# Fitting a helical minibinder to a Flavobacterium plasmid stabilization protein

This site on a Flavobacterium plasmid stabilization protein posed a mixed chemical problem. Aliphatic side chains on its strands lay between groups of aromatic residues, interspersed with charges and exposed backbone. A binder had to cover the greasy surface without leaving buried polar groups unpaired.

Target sequence: MRYNFYFSPLAEKKLIQLLNYLIEEWSVKVKDNFKQILDEKLDQVSLYPYSCIKSTDFFNLYLCIVTKQTSFLYRIKNDEIEVVTVFDNRSSFKSITKEIRKYYGRI

Starting binder: SEEMARRRILIAFAFVNSEYSAKVIKAKSDEEIERHKAEFHEKMREAAEELKKTYDADIVEELLQEKLAAFDKWVEQVKAKKAAQ

Predicted complex (target, then binder):
Amino acid sequence: MRYNFYFSPLAEKKLIQLLNYLIEEWSVKVKDNFKQILDEKLDQVSLYPYSCIKSTDFFNLYLCIVTKQTSFLYRIKNDEIEVVTVFDNRSSFKSITKEIRKYYGRI
Amino acid sequence: SEEMARRRILIAFAFVNSEYSAKVIKAKSDEEIERHKAEFHEKMREAAEELKKTYDADIVEELLQEKLAAFDKWVEQVKAKKAAQ
């Protein structure tokens, strides 16, 4: 019933960058709170993979809202969940799309 | 651009979807689930009317109907999953 999940190299990079930003510009407490919310959302998606909105404009990826500022995109593949990227909700759509295509569309 | 508009509309709808999908998951009966689905439809229409002030109404309406249908389909899957327990 529960899907296993895994982070792509792109998603890992984006998450590490975000966590470091939260520590440096805010505090460890802010980073820990974000991580707890993220873990709760990952758990929800693992139990209910189709609970998030699907975007055909984002390579048929699902969009999970984590906070007012941050979301992640994921796909369902072979009974697993792949977190494709993590992004700021205000980020350029072109920038997000370009990063995904570079990682998944080229060697 | 149209692609930028679609993304902004999608994110706005995703916030409503996030709230009501959590409520559906937590619900204890099919009656509660149907109430949350009805409220989701109402809130999505409200969000769509607000979005139409900024974005092309045809694009907003297209995405609205698509997301309402997708949520309704998902609700039926949740009801079936809970009934099998």

All structures and binding effects described here were computed, and none was measured.

The starting binder met the target through helices 1 and 3. Each design was compared with the baseline, the best design up to that point. Changed positions always belong to the binder.

## 1. Positions 3 and 7

With E3->Q + R7->V, predicted binding was much weaker. In helix 1, E3 had made no lasting contact, whereas R7 had rested against target F58 and F93. The variant could not be placed reliably. Valine may have been too short to reach those rings, although neither change was tested alone.

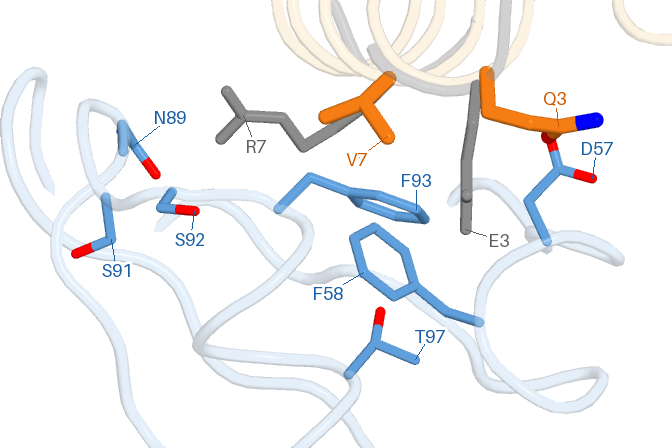
R7->V + E3->Q laid onto the earlier pose near target D57, F58 and F93, with old side chains gray, new ones orange and target residues blue. In every panel, a dashed line is a polar contact in that particular model; a bond that most other predictions lack is treated as absent in the text.

## 2. Positions 14 and 82

A14->Y + K82->L decreased predicted affinity sharply and left no dependable binding geometry. A14, midway along helix 1, had sat against target I53 and I65, while K82 in helix 3 only grazed target Y48. Crowding by tyrosine in an alanine-sized space seemed the likelier cause.

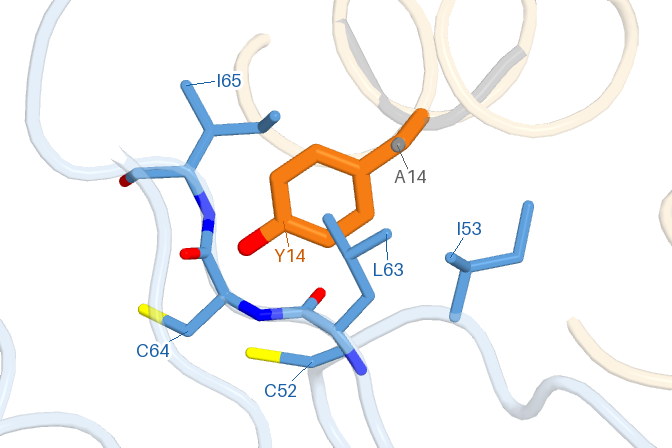
A14->Y laid onto the earlier pose beside target I53, L63 and I65.

## 3. Positions 25 and 67

I25->M + K67->R was computed to be highly unfavorable. I25 in helix 1 had contacted target Q44 and Y48, and K67 in helix 3 had lain along target I53, hydrogen-bonding to the K54 backbone. Both replacements were chemically conservative, and without a reliable pose the contacts could not explain the loss.

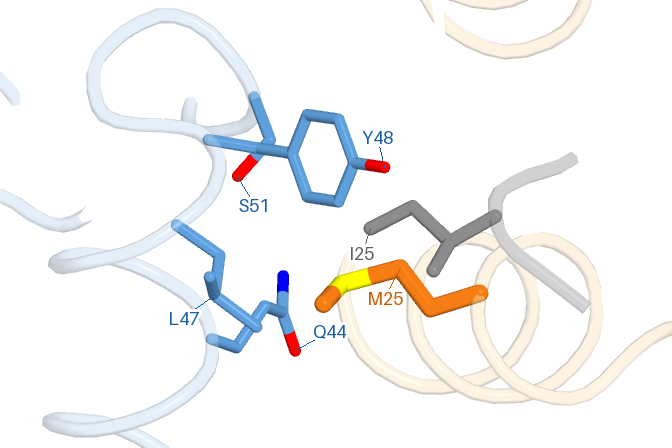
I25->M near target Q44, L47, Y48 and S51.

## 4. Position 77

Q77->M increased predicted affinity greatly. The glutamine in helix 3 had only brushed target Y50, whereas methionine packed against it. A flexible, nonpolar thioether probably suited the aromatic ring better than an amide did. This design became the baseline.

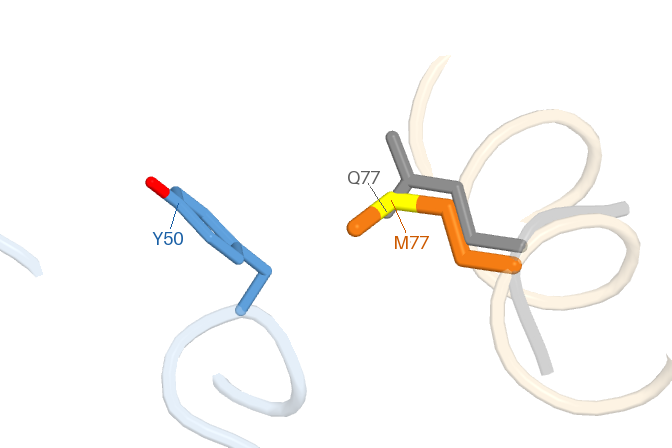
Q77->M beside target Y50.

## 5. Positions 7 and 15

R7->K + F15->E was predicted to destabilize the complex severely, and no trustworthy pose emerged. In the baseline, R7 had touched target F58 and F93, formed a salt bridge with D57, and hydrogen-bonded to T97 and the F93 backbone. Binder F15, also in helix 1, had covered target I65 and K68. Lysine kept the charge but lacked arginine's flat head with its several donors, while glutamate brought charge to a greasy contact. Either could have been responsible.

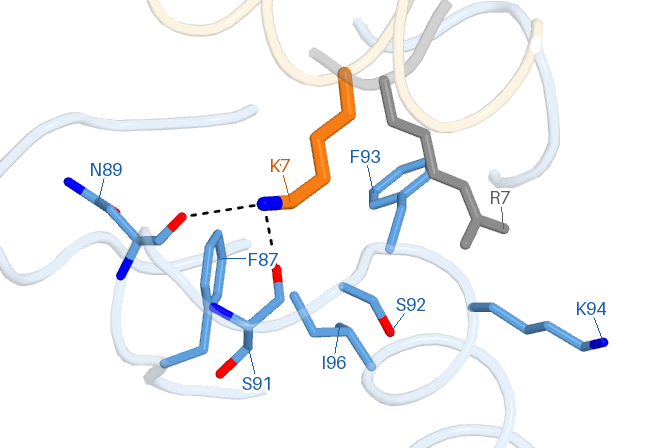
R7->K near target F87, F93 and I96.

## 6. Positions 22 and 74

Predicted binding was stronger with A22->E + W74->F, and both changes were carried forward. E22 in helix 1 only skimmed target K41 and Q44, much as alanine had skimmed Q44. In helix 3, F74 retained tryptophan's contacts with target Y48 and S51 but lacked Y50 in this model. Binder R6 also reached target D57. Attraction between E22 and K41 may have helped, but the contacts offered no clear explanation.

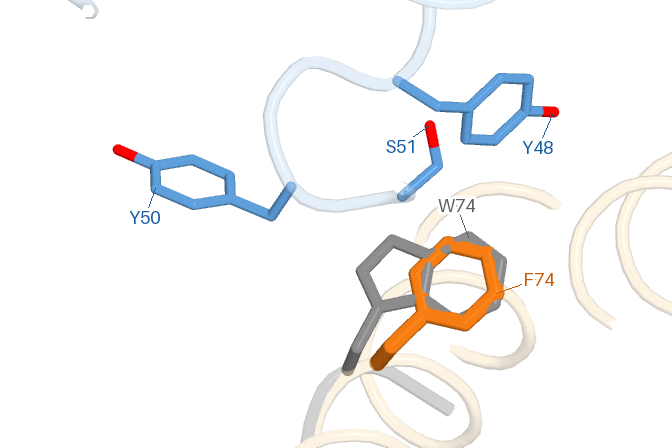
W74->F beside target Y48, Y50 and S51.

## 7. Positions 15 and 25

F15->M + I25->M gave lower predicted affinity. M15 held target I65 but lost K68, and M25 added target S51 to Q44 and Y48. Binder L10 and A14 also reached target L63, so extra contacts were no guarantee of improvement. Losing the ring at 15 may have outweighed them, though I25->M, shared with design 3, was also suspect.

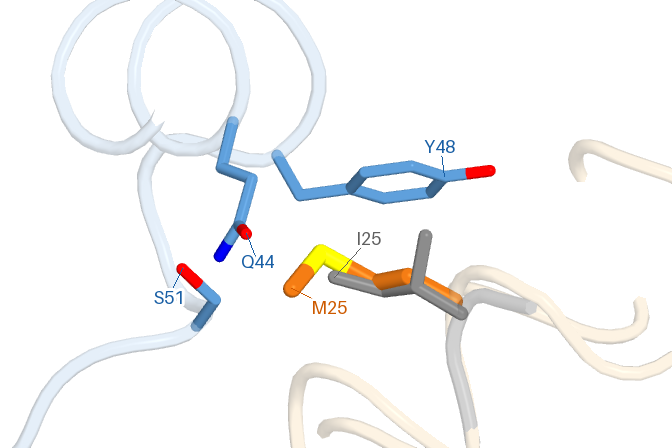
I25->M with target Q44, Y48 and S51.

## 8. Positions 4 and 7

M4->E + R7->F was computed to be favorable and became the baseline. M4 had scarcely met target F93, whereas E4 lay against S92 and F93 and hydrogen-bonded to the F93 backbone. F7 gave up arginine's backbone hydrogen bonds and its contact with target D57, but added F87 and I96 to F58 and F93. Binder R6 now formed a salt bridge with D57.

Considered alongside valine and lysine, this suggested that the hydrophobic cluster preferred a large side chain with a flat face at 7. The credit could not be divided between E4 and F7.

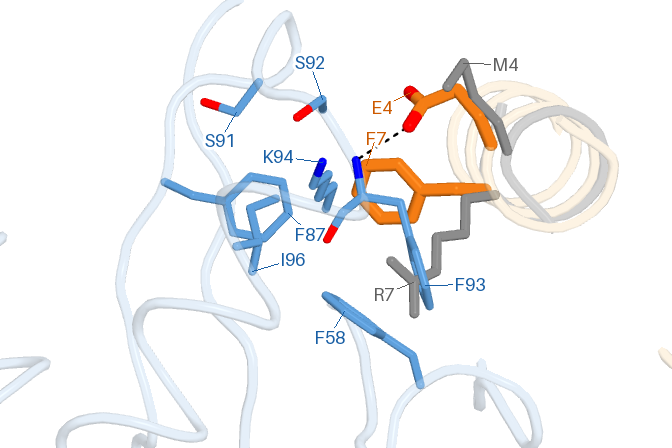
M4->E + R7->F among target F58, F87, S92, F93 and I96.

## 9. Positions 15 and 78

F15->Y + V78->A left predicted affinity about the same, so the baseline stayed. Y15 preserved packing with target I65 and K68 and added hydrogen bonds to N89 and the K68 backbone. In helix 3, A78 still reached target Y48, while binder K81 exchanged its hydrogen bond to the target L47 backbone for packing. Gains and losses may have cancelled, or each may have been small.

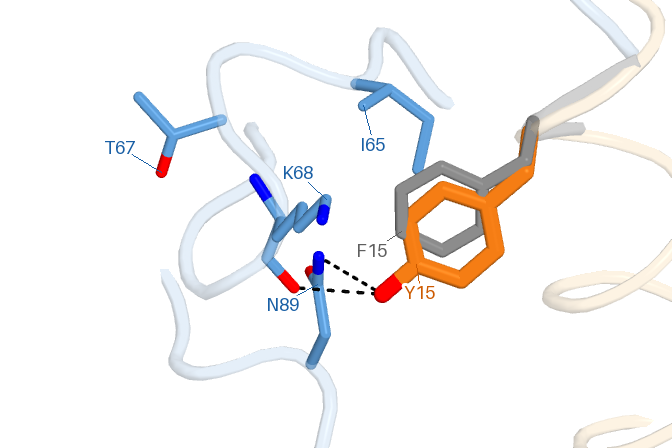
F15->Y near target I65, K68 and N89.

## 10. Positions 10 and 15

L10->M + F15->Y was computed to be roughly neutral and was not kept. Methionine in helix 1 met target I53 and S55 as leucine had, and Y15 repeated its hydrogen bonds. Those bonds again brought no evident benefit, perhaps because they only repaid the cost of taking polar groups out of water.

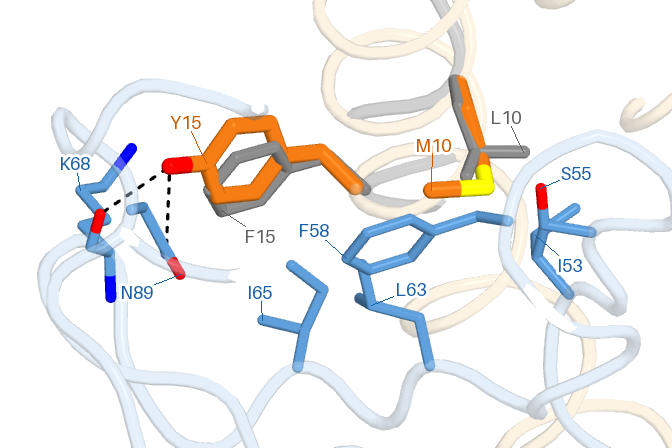
L10->M + F15->Y with target I53, S55, I65, K68 and N89.

## 11. Positions 17 and 21

Predicted affinity decreased with N17->M + S21->N, both in helix 1. M17 stayed against target I53, but its side chain could not replace asparagine's hydrogen bond to the target S51 backbone. N21 gained a bond to that backbone, apparently without compensating. The salt bridge from binder R6 also disappeared, as did the packing that binder F74 and M77 made with target Y50 in this baseline, so the damage may have extended beyond position 17.

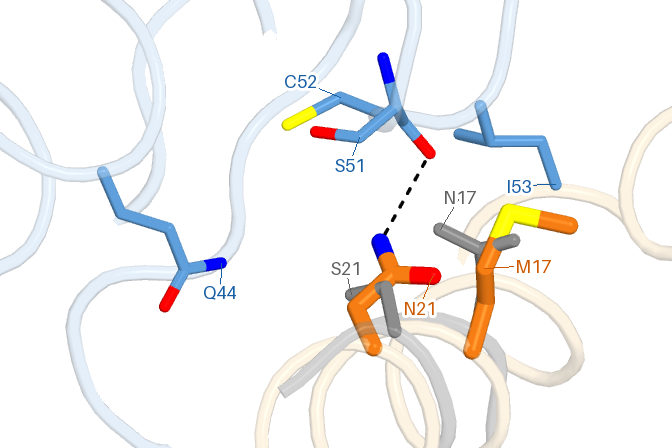
N17->M + S21->N near target Q44, S51 and I53.

## 12. Positions 14 and 25

A14->F + I25->H made predicted binding far weaker, with no reliable placement on the target. As in design 2, a ring replaced the methyl group facing target I53 and I65, strengthening the inference that space there was tight. Putting the more polar histidine against target Q44 and Y48 could also have contributed.

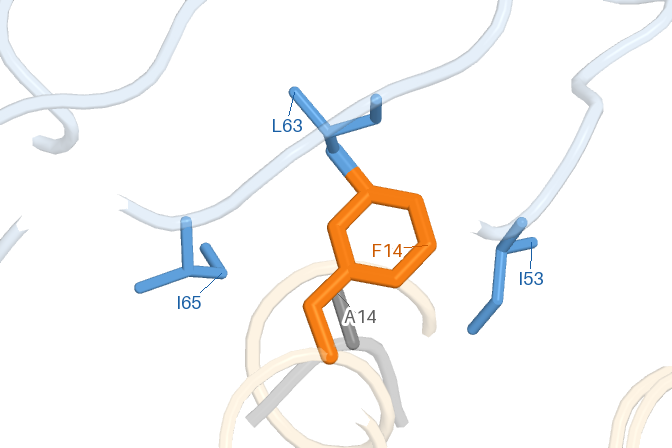
A14->F beside target I53, L63 and I65.

## 13. Positions 13 and 67

Predicted binding was essentially unchanged by F13->L + K67->D, and the baseline stood. Position 13 in helix 1 remained at the fringe of target I53. D67 still contacted I53 but lost the hydrogen bond to the target K54 backbone, suggesting that neither this bond nor lysine's charge was essential.

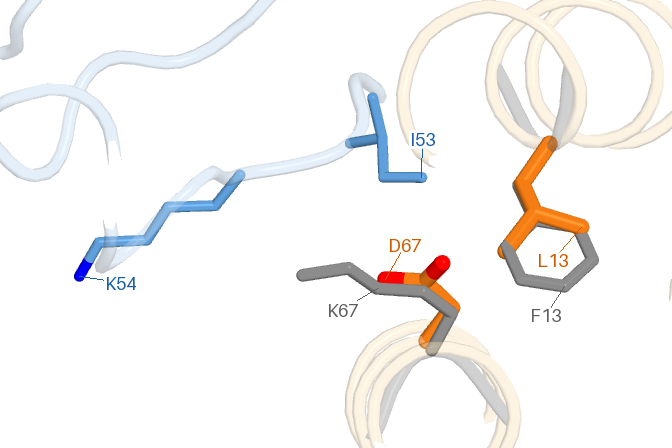
F13->L + K67->D near target I53 and K54.

## 14. Position 3

E3->L had no appreciable effect on predicted affinity and was set aside. Leucine kept the contact with target F93 and added D57. This position near the start of helix 1 seemed to accept charged and greasy side chains alike.

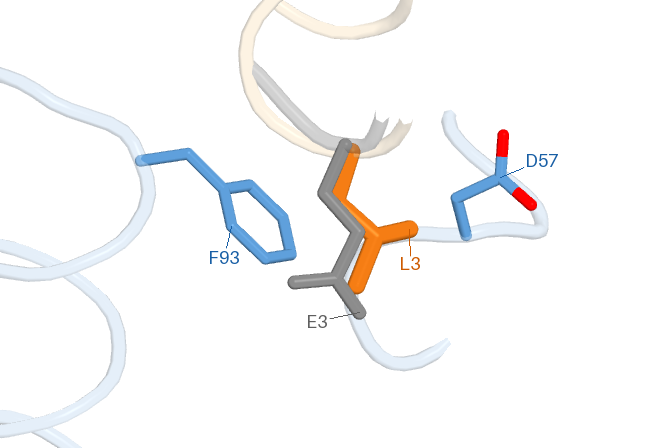
E3->L with target D57 and F93.

## 15. Positions 17 and 82

N17->I + K82->R was predicted to destabilize the complex. I17 touched target I53 but lost the hydrogen bond to the S51 backbone, although binder S21 acquired one. R82 gave up only a marginal contact with target Y48. As in design 11, the missing polar group at 17 was a plausible cause.

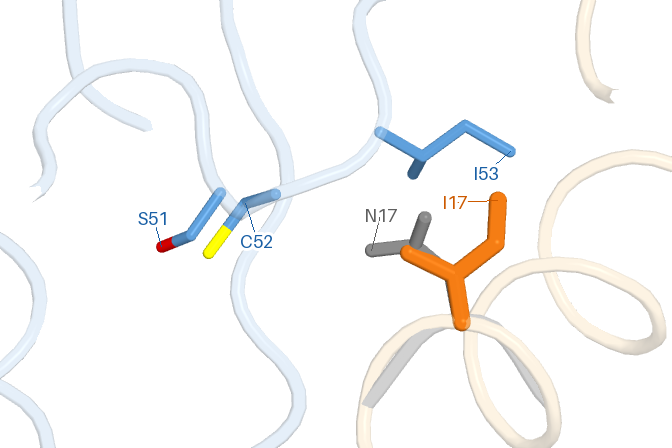
N17->I beside target S51, C52 and I53.

## 16. Positions 17 and 21

With N17->Q + S21->A, predicted affinity held about level, and neither change was adopted. Glutamine preserved both the hydrogen bond to the target S51 backbone and the I53 contact, and A21 still lay against S51. The contrast with methionine and isoleucine suggested that the amide at 17 mattered more than its exact reach.

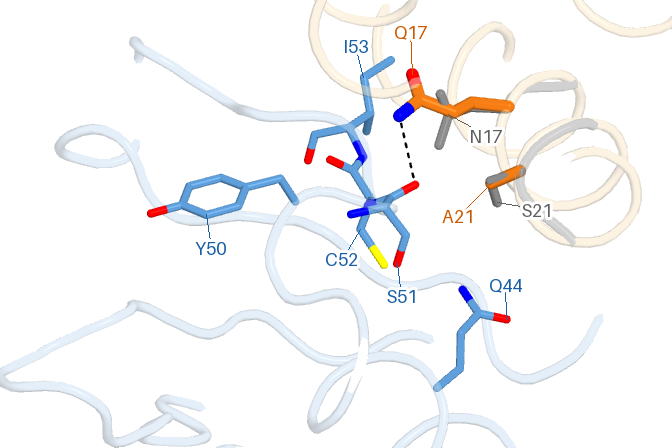
N17->Q + S21->A near target Q44, S51 and I53.

## 17. Positions 22 and 74

E22->N + F74->W made little difference to predicted binding, leaving the baseline in place. N22 turned a glancing contact with target Q44 into a hydrogen bond, while binder S21 lost touch with target S51. Either ring at 74 covered target Y48, Y50 and S51. The source of the gain in design 6 therefore remained unresolved.

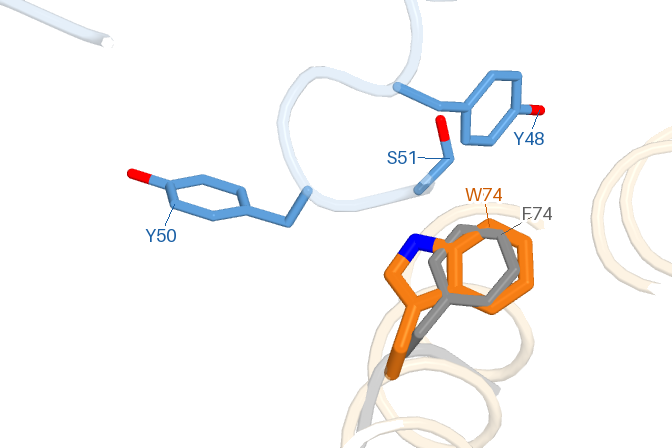
F74->W against target Y48, Y50 and S51.

## The resulting binder

Design 8 was the best overall, with much stronger predicted binding than the start. It carried M4->E + R7->F + A22->E + W74->F + Q77->M.

Final sequence: SEEEARFRILIAFAFVNSEYSEKVIKAKSDEEIERHKAEFHEKMREAAEELKKTYDADIVEELLQEKLAAFDKFVEMVKAKKAAQ

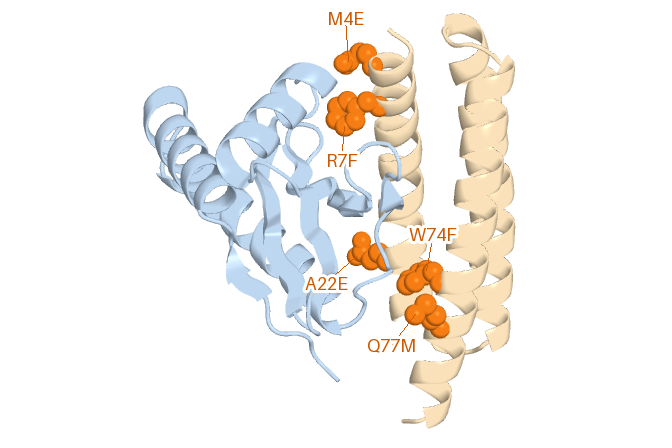
The final complex, with the target pale blue, the binder pale orange and side chains that differ from the start as orange spheres.

## What the predictions favored

The predictions favored nonpolar cover over both aromatic regions of the target. In one, binder F7 met target F58, F87, F93 and I96, flanked by backbone hydrogen bonds from binder E4 and R8 and a salt bridge from R6. In the other, binder I25, an aromatic residue at 74, M77, V78 and K81 together covered target Y48 and Y50. Methionine at 77 was the only gain traced to a single change.

Between these regions, the favored binder had a small residue at 14, leucine or methionine at 10, phenylalanine or tyrosine at 15, and an amide at 17 bonded to the target S51 backbone. Positions 3, 13 and 78 tolerated the alternatives tried.

The choices to avoid, all inferred from paired changes, were rings at 14, nonpolar residues at 17, valine or lysine at 7, and loss of the ring at 15. Replacing I25 or placing arginine at 67 also warranted caution. Additional hydrogen bonds did not reliably raise predicted affinity.